# Editing an antibody against a BolA family protein

The target is a BolA family transcriptional regulator from a Planctomycetota bacterium, possibly one domain of it: MENQDIAKIITDAISGASCEVTDLTGTADHWGVKVVWSGFAELPLIQQHKKVMEAVRPYMTDGTNEIHAVQISTFSEND

The starting binder is an antibody Fv: VH: QVQLQQSGPEDVKPGASVKISCKASGYSISFFGYFWNWVKQSPGKGLEWLAHIYDDDYINYNPSLKSRATLTVDKSSSTVYLELRSLTSEDSSVYYCAREAQYPPDETIAYWGQGTTVTVSS VL: DIVMTQTPSSLPVSLGDQASISCRSSQSLVDIDGNTYLEWYLQKPGQSPKLLIYKASNRASGVPDRFSGSGSGTDFTLKISRVEAEDLGIYYCFQDYSVPLTFGAGTKLELK

Predicted structure:
């Protein structure tokens, strides 16, 4: 998978979100994601993370196994 | 299916520490993007959520633990640990580990260990 | 902290009765997508808790259809249409919406 594939998965699942993706290890299976979405302002931090994880879960070990690890950061607005 | 196996019972003195293990088996767990939870049940009482951990050290603790607990994970063995320090008789309980389900339902506590009894007595 | 209040604390029944258990949360458990983060667990004597209902109304795999969950927002109900002996034990509601995660105090379903 490529950076843009990861970002598309997340932005397709969270309408109106933007996503920055980093290949943390250079192996295209361990990703850092920064997700910005105004709707996060209405959610506790745990639900913000769960919403992102729900989007990627089908591609992790229990699904296609294309994503091995994800580090998630969530924001309600751009810094 | 995921099965959770916890370490055996502990009999300790007040002021001691314990470290309880919870080992997952069944599927490969090379990814740890699931919440692993610890839940306490005192004799004849209800359930109390203690803490959870994501695979990458994203950890939340119930404030009731007053910083006496540490969760750690050994990814190579799919094992989560709960360490409790400065034990008192009020810590005498059964401690359960529990993990989120993989497919519907997602993000629900669906796999439970058998429980670990901790007895703190003077 | 979100307080989960269950009623009744004890529910005596005869086999074949309908049973109804109430759970109220001190805050809404609904997210922006309309998902409700309320779960029901059954703990039978000598066993670990087992998930019955997630997202307020969905039965977990293998749970008989005599169990149904309903409610939204802050008021939730678990119903058992025809109580069987295997249904006896302690029922807990649980919120998975905000840390610290919290259980209700439990409702003991027991024979009269």

The site centers on a helical stretch of the target, with greasy I46, polar Q47 and H49, and charged K50, K51 and R57. Beside it lie a loop carrying T61 and D62 and strand residues such as W37. At the start, the light chain sits around W37 and Q47, while the heavy chain reaches from I46 to D62.

Every structure and outcome here is a computer prediction, with nothing measured. Each step edits the parent, the best design so far, and is compared with it. Binder residues are labelled heavy or light and numbered sequentially along each chain; unlabelled residues are the target's.

## Step 1: heavy Y103N and light I32F

Heavy Y103N with light I32F ranks worse. In the parent, light I32 rests against W37, while heavy Y103, in CDR-H3, makes no consistent target contact. The variant cannot be placed reliably, so its contacts offer no explanation, and either edit could be responsible.

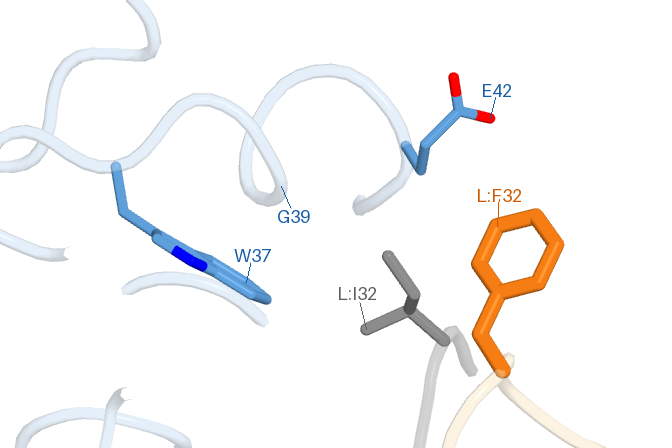
Light I32F near target W37, G39 and E42, with the old side chain gray, the new one orange and the target's residues blue. Dashes in these pictures mark polar contacts in a single prediction; the discussion ignores those that don't recur across predictions.

## Step 2: heavy S30Y and Y103L

Combining heavy S30Y and Y103L gives a predicted loss. Heavy S30, in CDR-H1, hydrogen bonds to T61, and tyrosine is a much bulkier replacement. Again the variant's placement is uncertain, and the two edits cannot be separated.

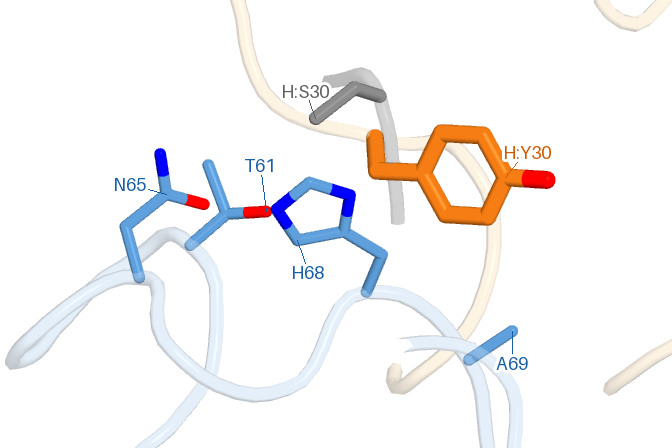
Heavy S30Y, laid onto the parent's pose, near target T61, H68 and A69.

## Step 3: heavy G33Y

Heavy G33Y ranks about level with the parent. The glycine's backbone hydrogen bonds to R57; the tyrosine instead lies against strand residues A69 and V70. Meanwhile heavy Y34 loses its bond to D62, and heavy F35 leaves K50. New packing may simply offset what is given up. The starting design remains the parent.

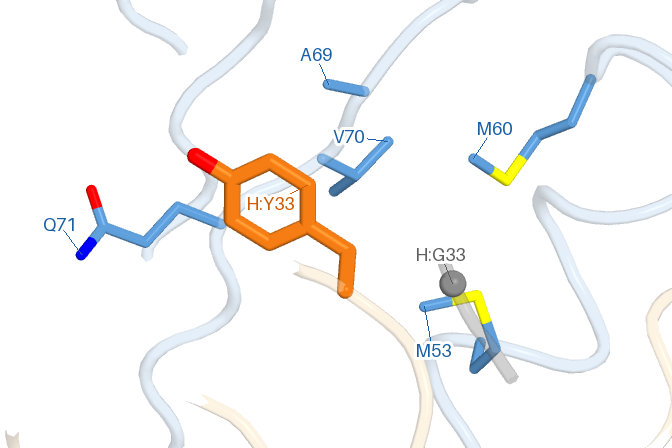
Heavy G33Y with target M53, M60, A69 and V70.

## Step 4: heavy G33Q

Heavy G33Q brings a large predicted gain. Glutamine keeps the backbone bond to R57, adds a hydrogen bond to the backbone of H68 and touches A69. Next door, heavy F32 now meets L24 and V70 and forms a backbone-to-backbone bond with V70, although heavy F35 leaves K50.

A slender side chain with an amide tip seems to suit this spot, reaching exposed target backbone without sacrificing the hold on R57. This design becomes the parent.

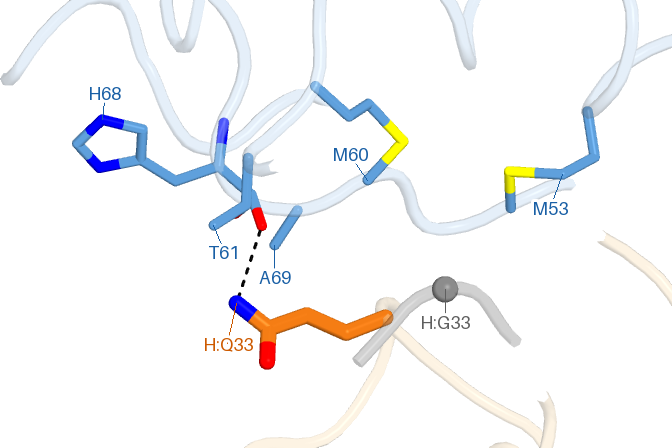
Heavy G33Q with target M60, T61, H68 and A69.

## Step 5: light D96Q

With light D96Q, the ranking is essentially unchanged. This CDR-L3 residue trades a salt bridge with K50 for a neutral hydrogen bond to the same lysine. Heavy F35 gains contact with I46, and heavy Q102 with R57 and M60. The negative charge appears dispensable, but the edit is not kept.

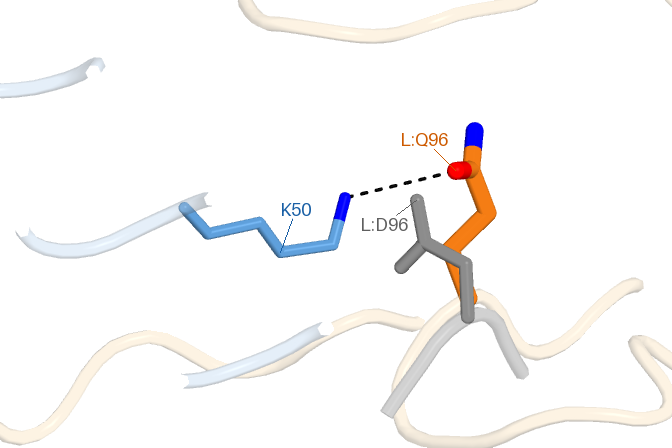
Light D96Q beside target K50.

## Step 6: heavy Y54F and Y103L

Heavy Y54F plus Y103L makes no real difference to the ranking. In CDR-H2, phenylalanine preserves the tyrosine's packing against H49 and M53 but lacks the hydroxyl that bonds to the V70 backbone. Heavy Y103, lying on R57 and P58 in this parent, becomes a leucine touching D62.

Heavy Q33 picks up M60 and T61, while heavy F32 lets go of L24 and V70. These changes may cancel out, and neither edit is carried forward.

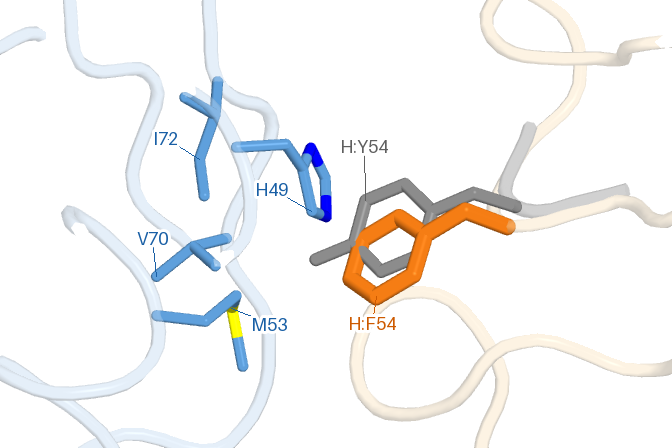
Heavy Y54F with target H49, M53 and V70.

## Step 7: light Y97T

Light Y97T ranks far worse. The tyrosine, in CDR-L3, covers P44 and Q47 and hydrogen bonds to Q47 through its backbone. With threonine, no dependable pose emerges. Aromatic rings stack well against proline, and a short, branched side chain probably cannot replace that surface.

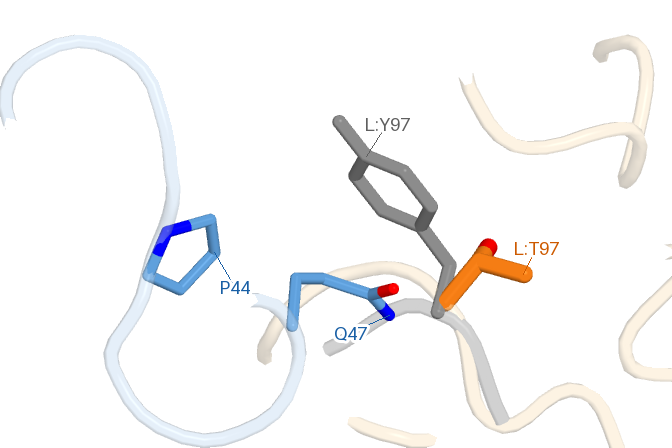
Light Y97T beside target P44 and Q47.

## Step 8: heavy F35D

Heavy F35D is a predicted loss. The phenylalanine leans on H49, whereas aspartate finds no lasting partner and the binder shifts. Heavy Y54, D56 and Y58 make new contacts with K50, H49 and I46 respectively, but heavy F32 loses L24, A69 and its bond to V70. A small charged group seems a poor substitute for a ring against this helix.

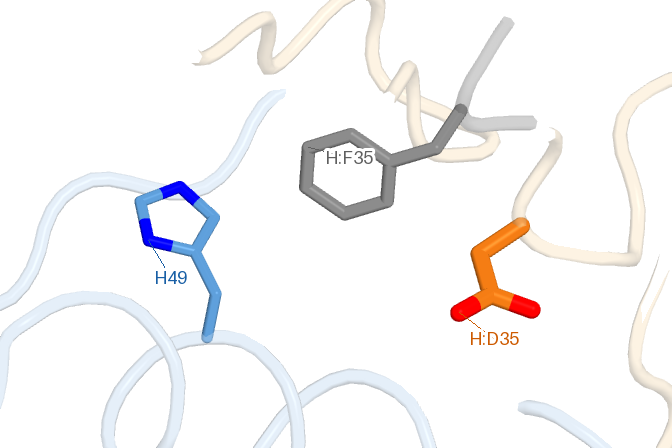
Heavy F35D beside target H49.

## Step 9: heavy Y34M

A large predicted loss follows heavy Y34M. The tyrosine only grazes R57 and T61 in this parent, and methionine holds no stable contact, so direct contacts hardly explain the drop. The ring may support the shape of CDR-H1: heavy I29, S30 and Q33 all gain contacts, while heavy F32 loses L24, A69 and its bond to V70.

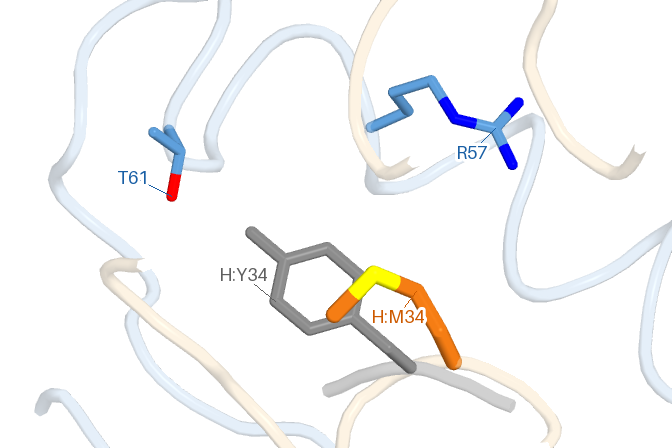
Heavy Y34M near target R57 and T61.

## Step 10: heavy H52F and D106F

Heavy H52F with D106F ranks much like the parent. At heavy 52, a faint touch on I46 becomes proper packing. At heavy 106, phenylalanine still lies against R57 but cannot form the aspartate's salt bridge. Better hydrophobic contact may balance the lost charge pair, or neither may matter much. The parent stays.

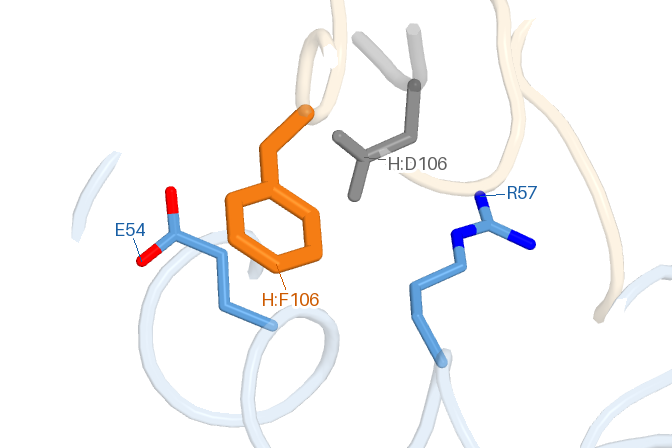
Heavy D106F with target E54 and R57.

## Step 11: light Y97M

Light Y97M ranks worse. Methionine keeps both the backbone bond and the packing with Q47, but it misses P44, and neighboring light S98 loses that proline too. The drop is smaller than with threonine, which suggests that a long side chain does part of the job while the ring covers both residues.

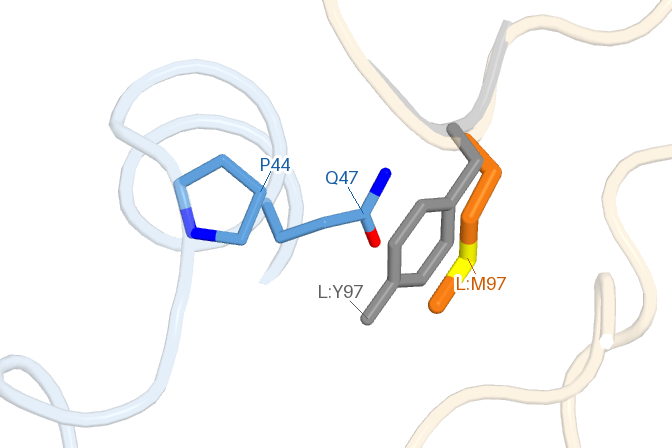
Light Y97M beside target P44 and Q47.

## Step 12: heavy Y54E and Y58V

Together, heavy Y54E and Y58V rank far worse. Glutamate hydrogen bonds to H49 but gives up the tyrosine's packing on H49 and M53 and its bond to V70. Valine only brushes H49, where heavy Y58 rested on L45. Heavy F32 and Q33 also lose their backbone partners, V70 and H68. Stripping both rings from CDR-H2 likely removes too much packing, though each edit's share is unknown.

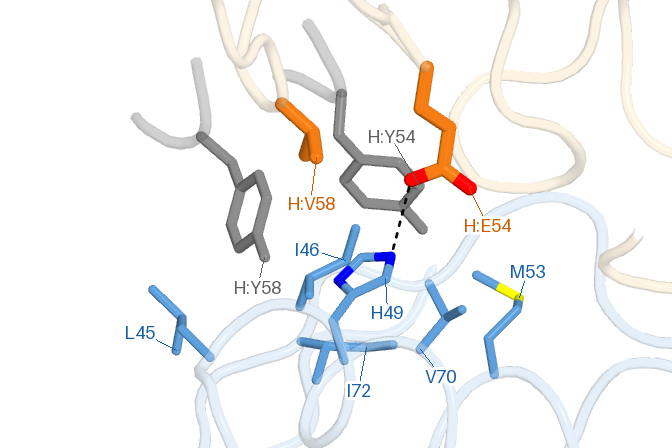
Heavy Y54E and Y58V with target L45, H49, M53 and V70.

## Step 13: heavy Q102W

Heavy Q102W ranks better. The glutamine, in CDR-H3, touches only D62, while tryptophan spreads across R57, P58 and D62. Its broad ring plausibly suits the proline and the long arginine side chain at the end of the helix.

Heavy Q33 gains M60, H68 and a hydrogen bond to T61 while leaving A69. Packing between heavy F32 and L24, and between heavy D106 and R57, disappears. This is the new parent.

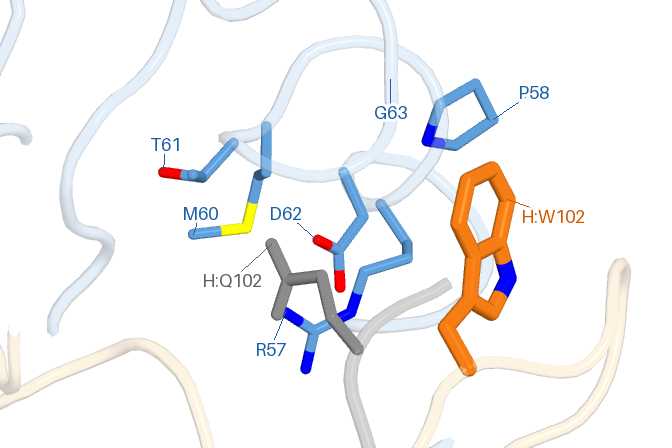
Heavy Q102W with target R57, P58 and D62.

## Step 14: heavy F35I

Heavy F35I produces a large predicted loss. Phenylalanine spans I46 and H49 in this parent, but isoleucine just skims K50. Heavy Q33 also loses its packing on H68, and heavy Y54 its bond to V70. Since both aspartate and isoleucine rank worse here, the ring's flat shape and reach probably matter beyond hydrophobicity alone.

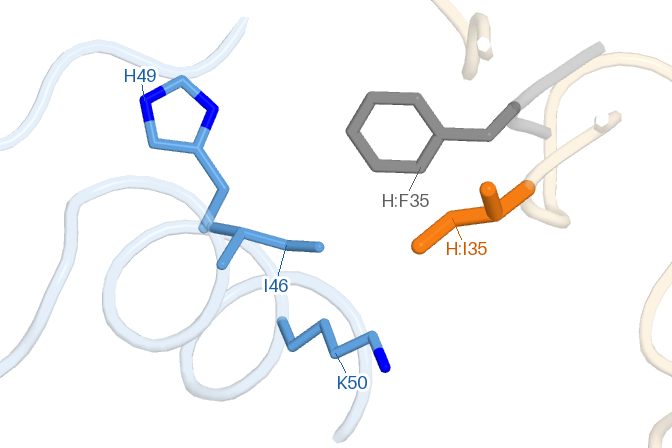
Heavy F35I with target I46, H49 and K50.

## Step 15: heavy Q33R

Heavy Q33R ranks far below the parent. Glutamine fits against M60 and H68, hydrogen bonds to T61 and the H68 backbone, and holds R57 through its own backbone. The arginine variant has no trustworthy pose. A longer, positive side chain beside R57 may be unwelcome, but there are no contacts to confirm this.

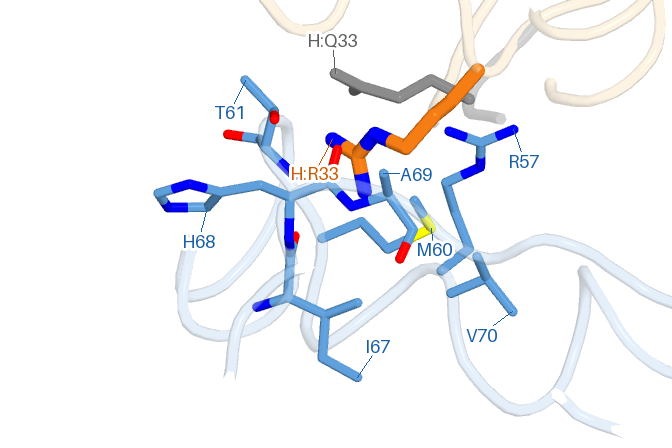
Heavy Q33R, laid onto the parent's pose, near target R57, M60, T61 and H68.

## Step 16: heavy S30N and light D33F

Heavy S30N with light D33F delivers a predicted gain. Heavy S30 scarcely reaches H68 and A69, whereas asparagine sits against T61 and bonds to the H68 backbone. In CDR-L1, light D33 gives up a salt bridge with K51, and the phenylalanine nestles against W37 and K51. Light I32 also gains L43.

On the other side of the ledger, light D96 loses its salt bridge with K50, heavy Q33 its packing on H68, and heavy D106 comes near the similarly charged E54. An amide for exposed backbone and a ring for tryptophan and lysine both make chemical sense, so neither gets sole credit. Both enter the parent.

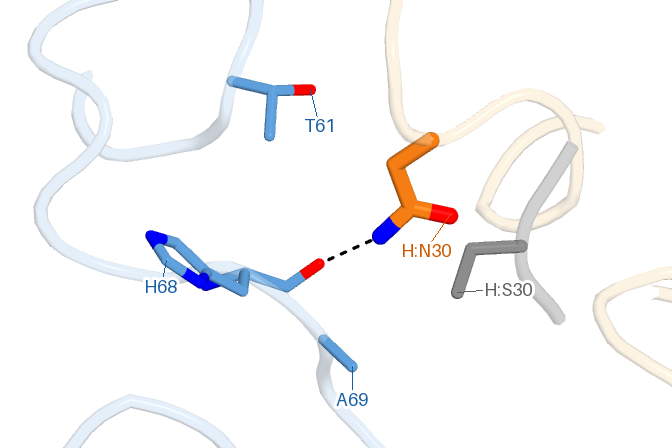
Heavy S30N, with the old binder laid onto the new pose, near target T61, H68 and A69.

## Step 17: heavy N30L and Q33W

The pairing of heavy N30L and Q33W ranks far worse. Leucine loses the asparagine's hold on T61 and H68. Tryptophan lies among M53, V56, M60, V70 and I72, but the glutamine's bonds to R57 and the V70 backbone are gone.

Heavy F35 moves from H49 to M53, heavy Y54 loses its V70 bond, and heavy W102 leaves D62. Extensive greasy contact apparently fails to repay these losses, though the edits are not tested apart.

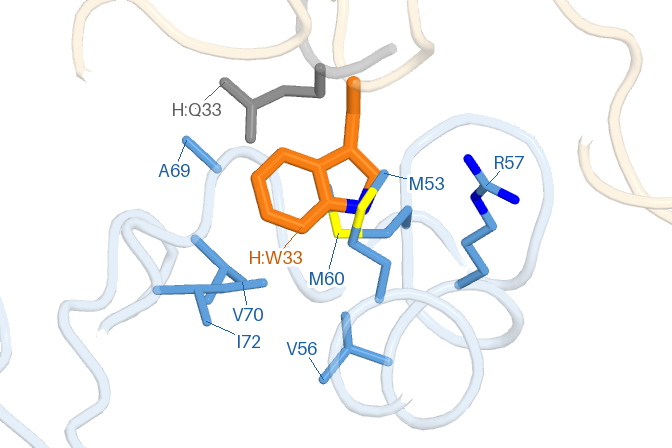
Heavy Q33W among target M53, V56, M60, V70 and I72.

## Step 18: heavy Y58F and P105G

Heavy Y58F with P105G comes out as a predicted loss. Phenylalanine keeps H49 and adds L45, while glycine loses the proline's contact with E54. Light D96 regains its salt bridge with K50 and heavy D106 moves away from E54, but heavy W102 leaves D62 and heavy E107 loses its salt bridge with R57. Glycine may loosen CDR-H3, although heavy Y58F could also contribute. The parent stands.

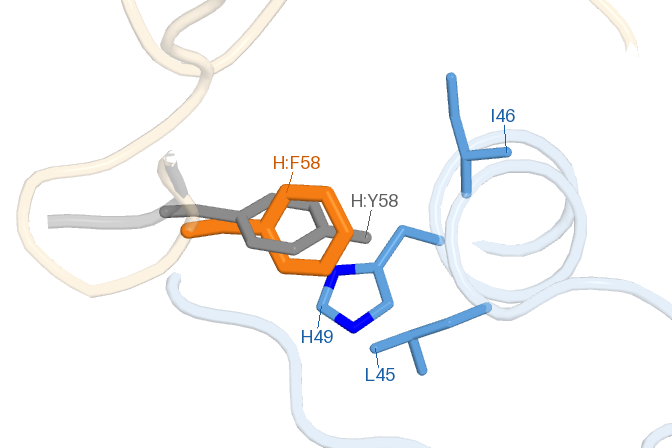
Heavy Y58F with target L45, I46 and H49.

## What this target wants from a binder

The best design is the one from step 16, carrying heavy S30N, G33Q and Q102W and light D33F. It ranks far better than the start, and its interface is predicted with confidence.

Final sequence: VH: QVQLQQSGPEDVKPGASVKISCKASGYSINFFQYFWNWVKQSPGKGLEWLAHIYDDDYINYNPSLKSRATLTVDKSSSTVYLELRSLTSEDSSVYYCAREAWYPPDETIAYWGQGTTVTVSS VL: DIVMTQTPSSLPVSLGDQASISCRSSQSLVDIFGNTYLEWYLQKPGQSPKLLIYKASNRASGVPDRFSGSGSGTDFTLKISRVEAEDLGIYYCFQDYSVPLTFGAGTKLELK

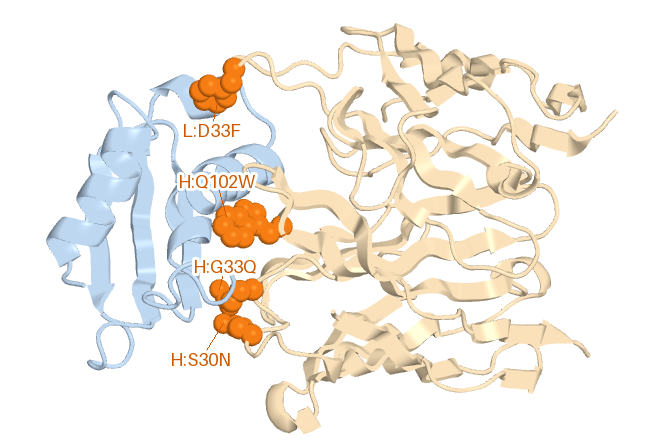
The final complex, with the target pale blue, the binder pale orange and the side chains that differ from the start as orange spheres.

The predictions favor neutral amides where CDR-H1 meets exposed target backbone. Glutamine at heavy 33 is the clearest case, bonding to the V70 backbone in the final design while its own backbone holds R57. Asparagine at heavy 30 reaches H68, though its benefit is seen only alongside light D33F.

Elsewhere they favor aromatic rings: light Y97 over P44 and Q47, heavy F35 across I46, H49 and K50, heavy Y54 on H49 and M53, and heavy W102 over R57, P58 and D62. Heavy Y34, beside R57 and D62, is also worth keeping, and light F33 fits against W37 and K51. Some salt bridges look negotiable, since designs lacking those of light D33, light D96 or heavy D106 hold or improve their rank.

The predictions argue against non-aromatic replacements at light 97, heavy 34 and heavy 35, against removing the rings at heavy 54 and 58 together, and against arginine at heavy 33. They also disfavor swapping both CDR-H1 amides for hydrophobic side chains, even when the swap adds packing.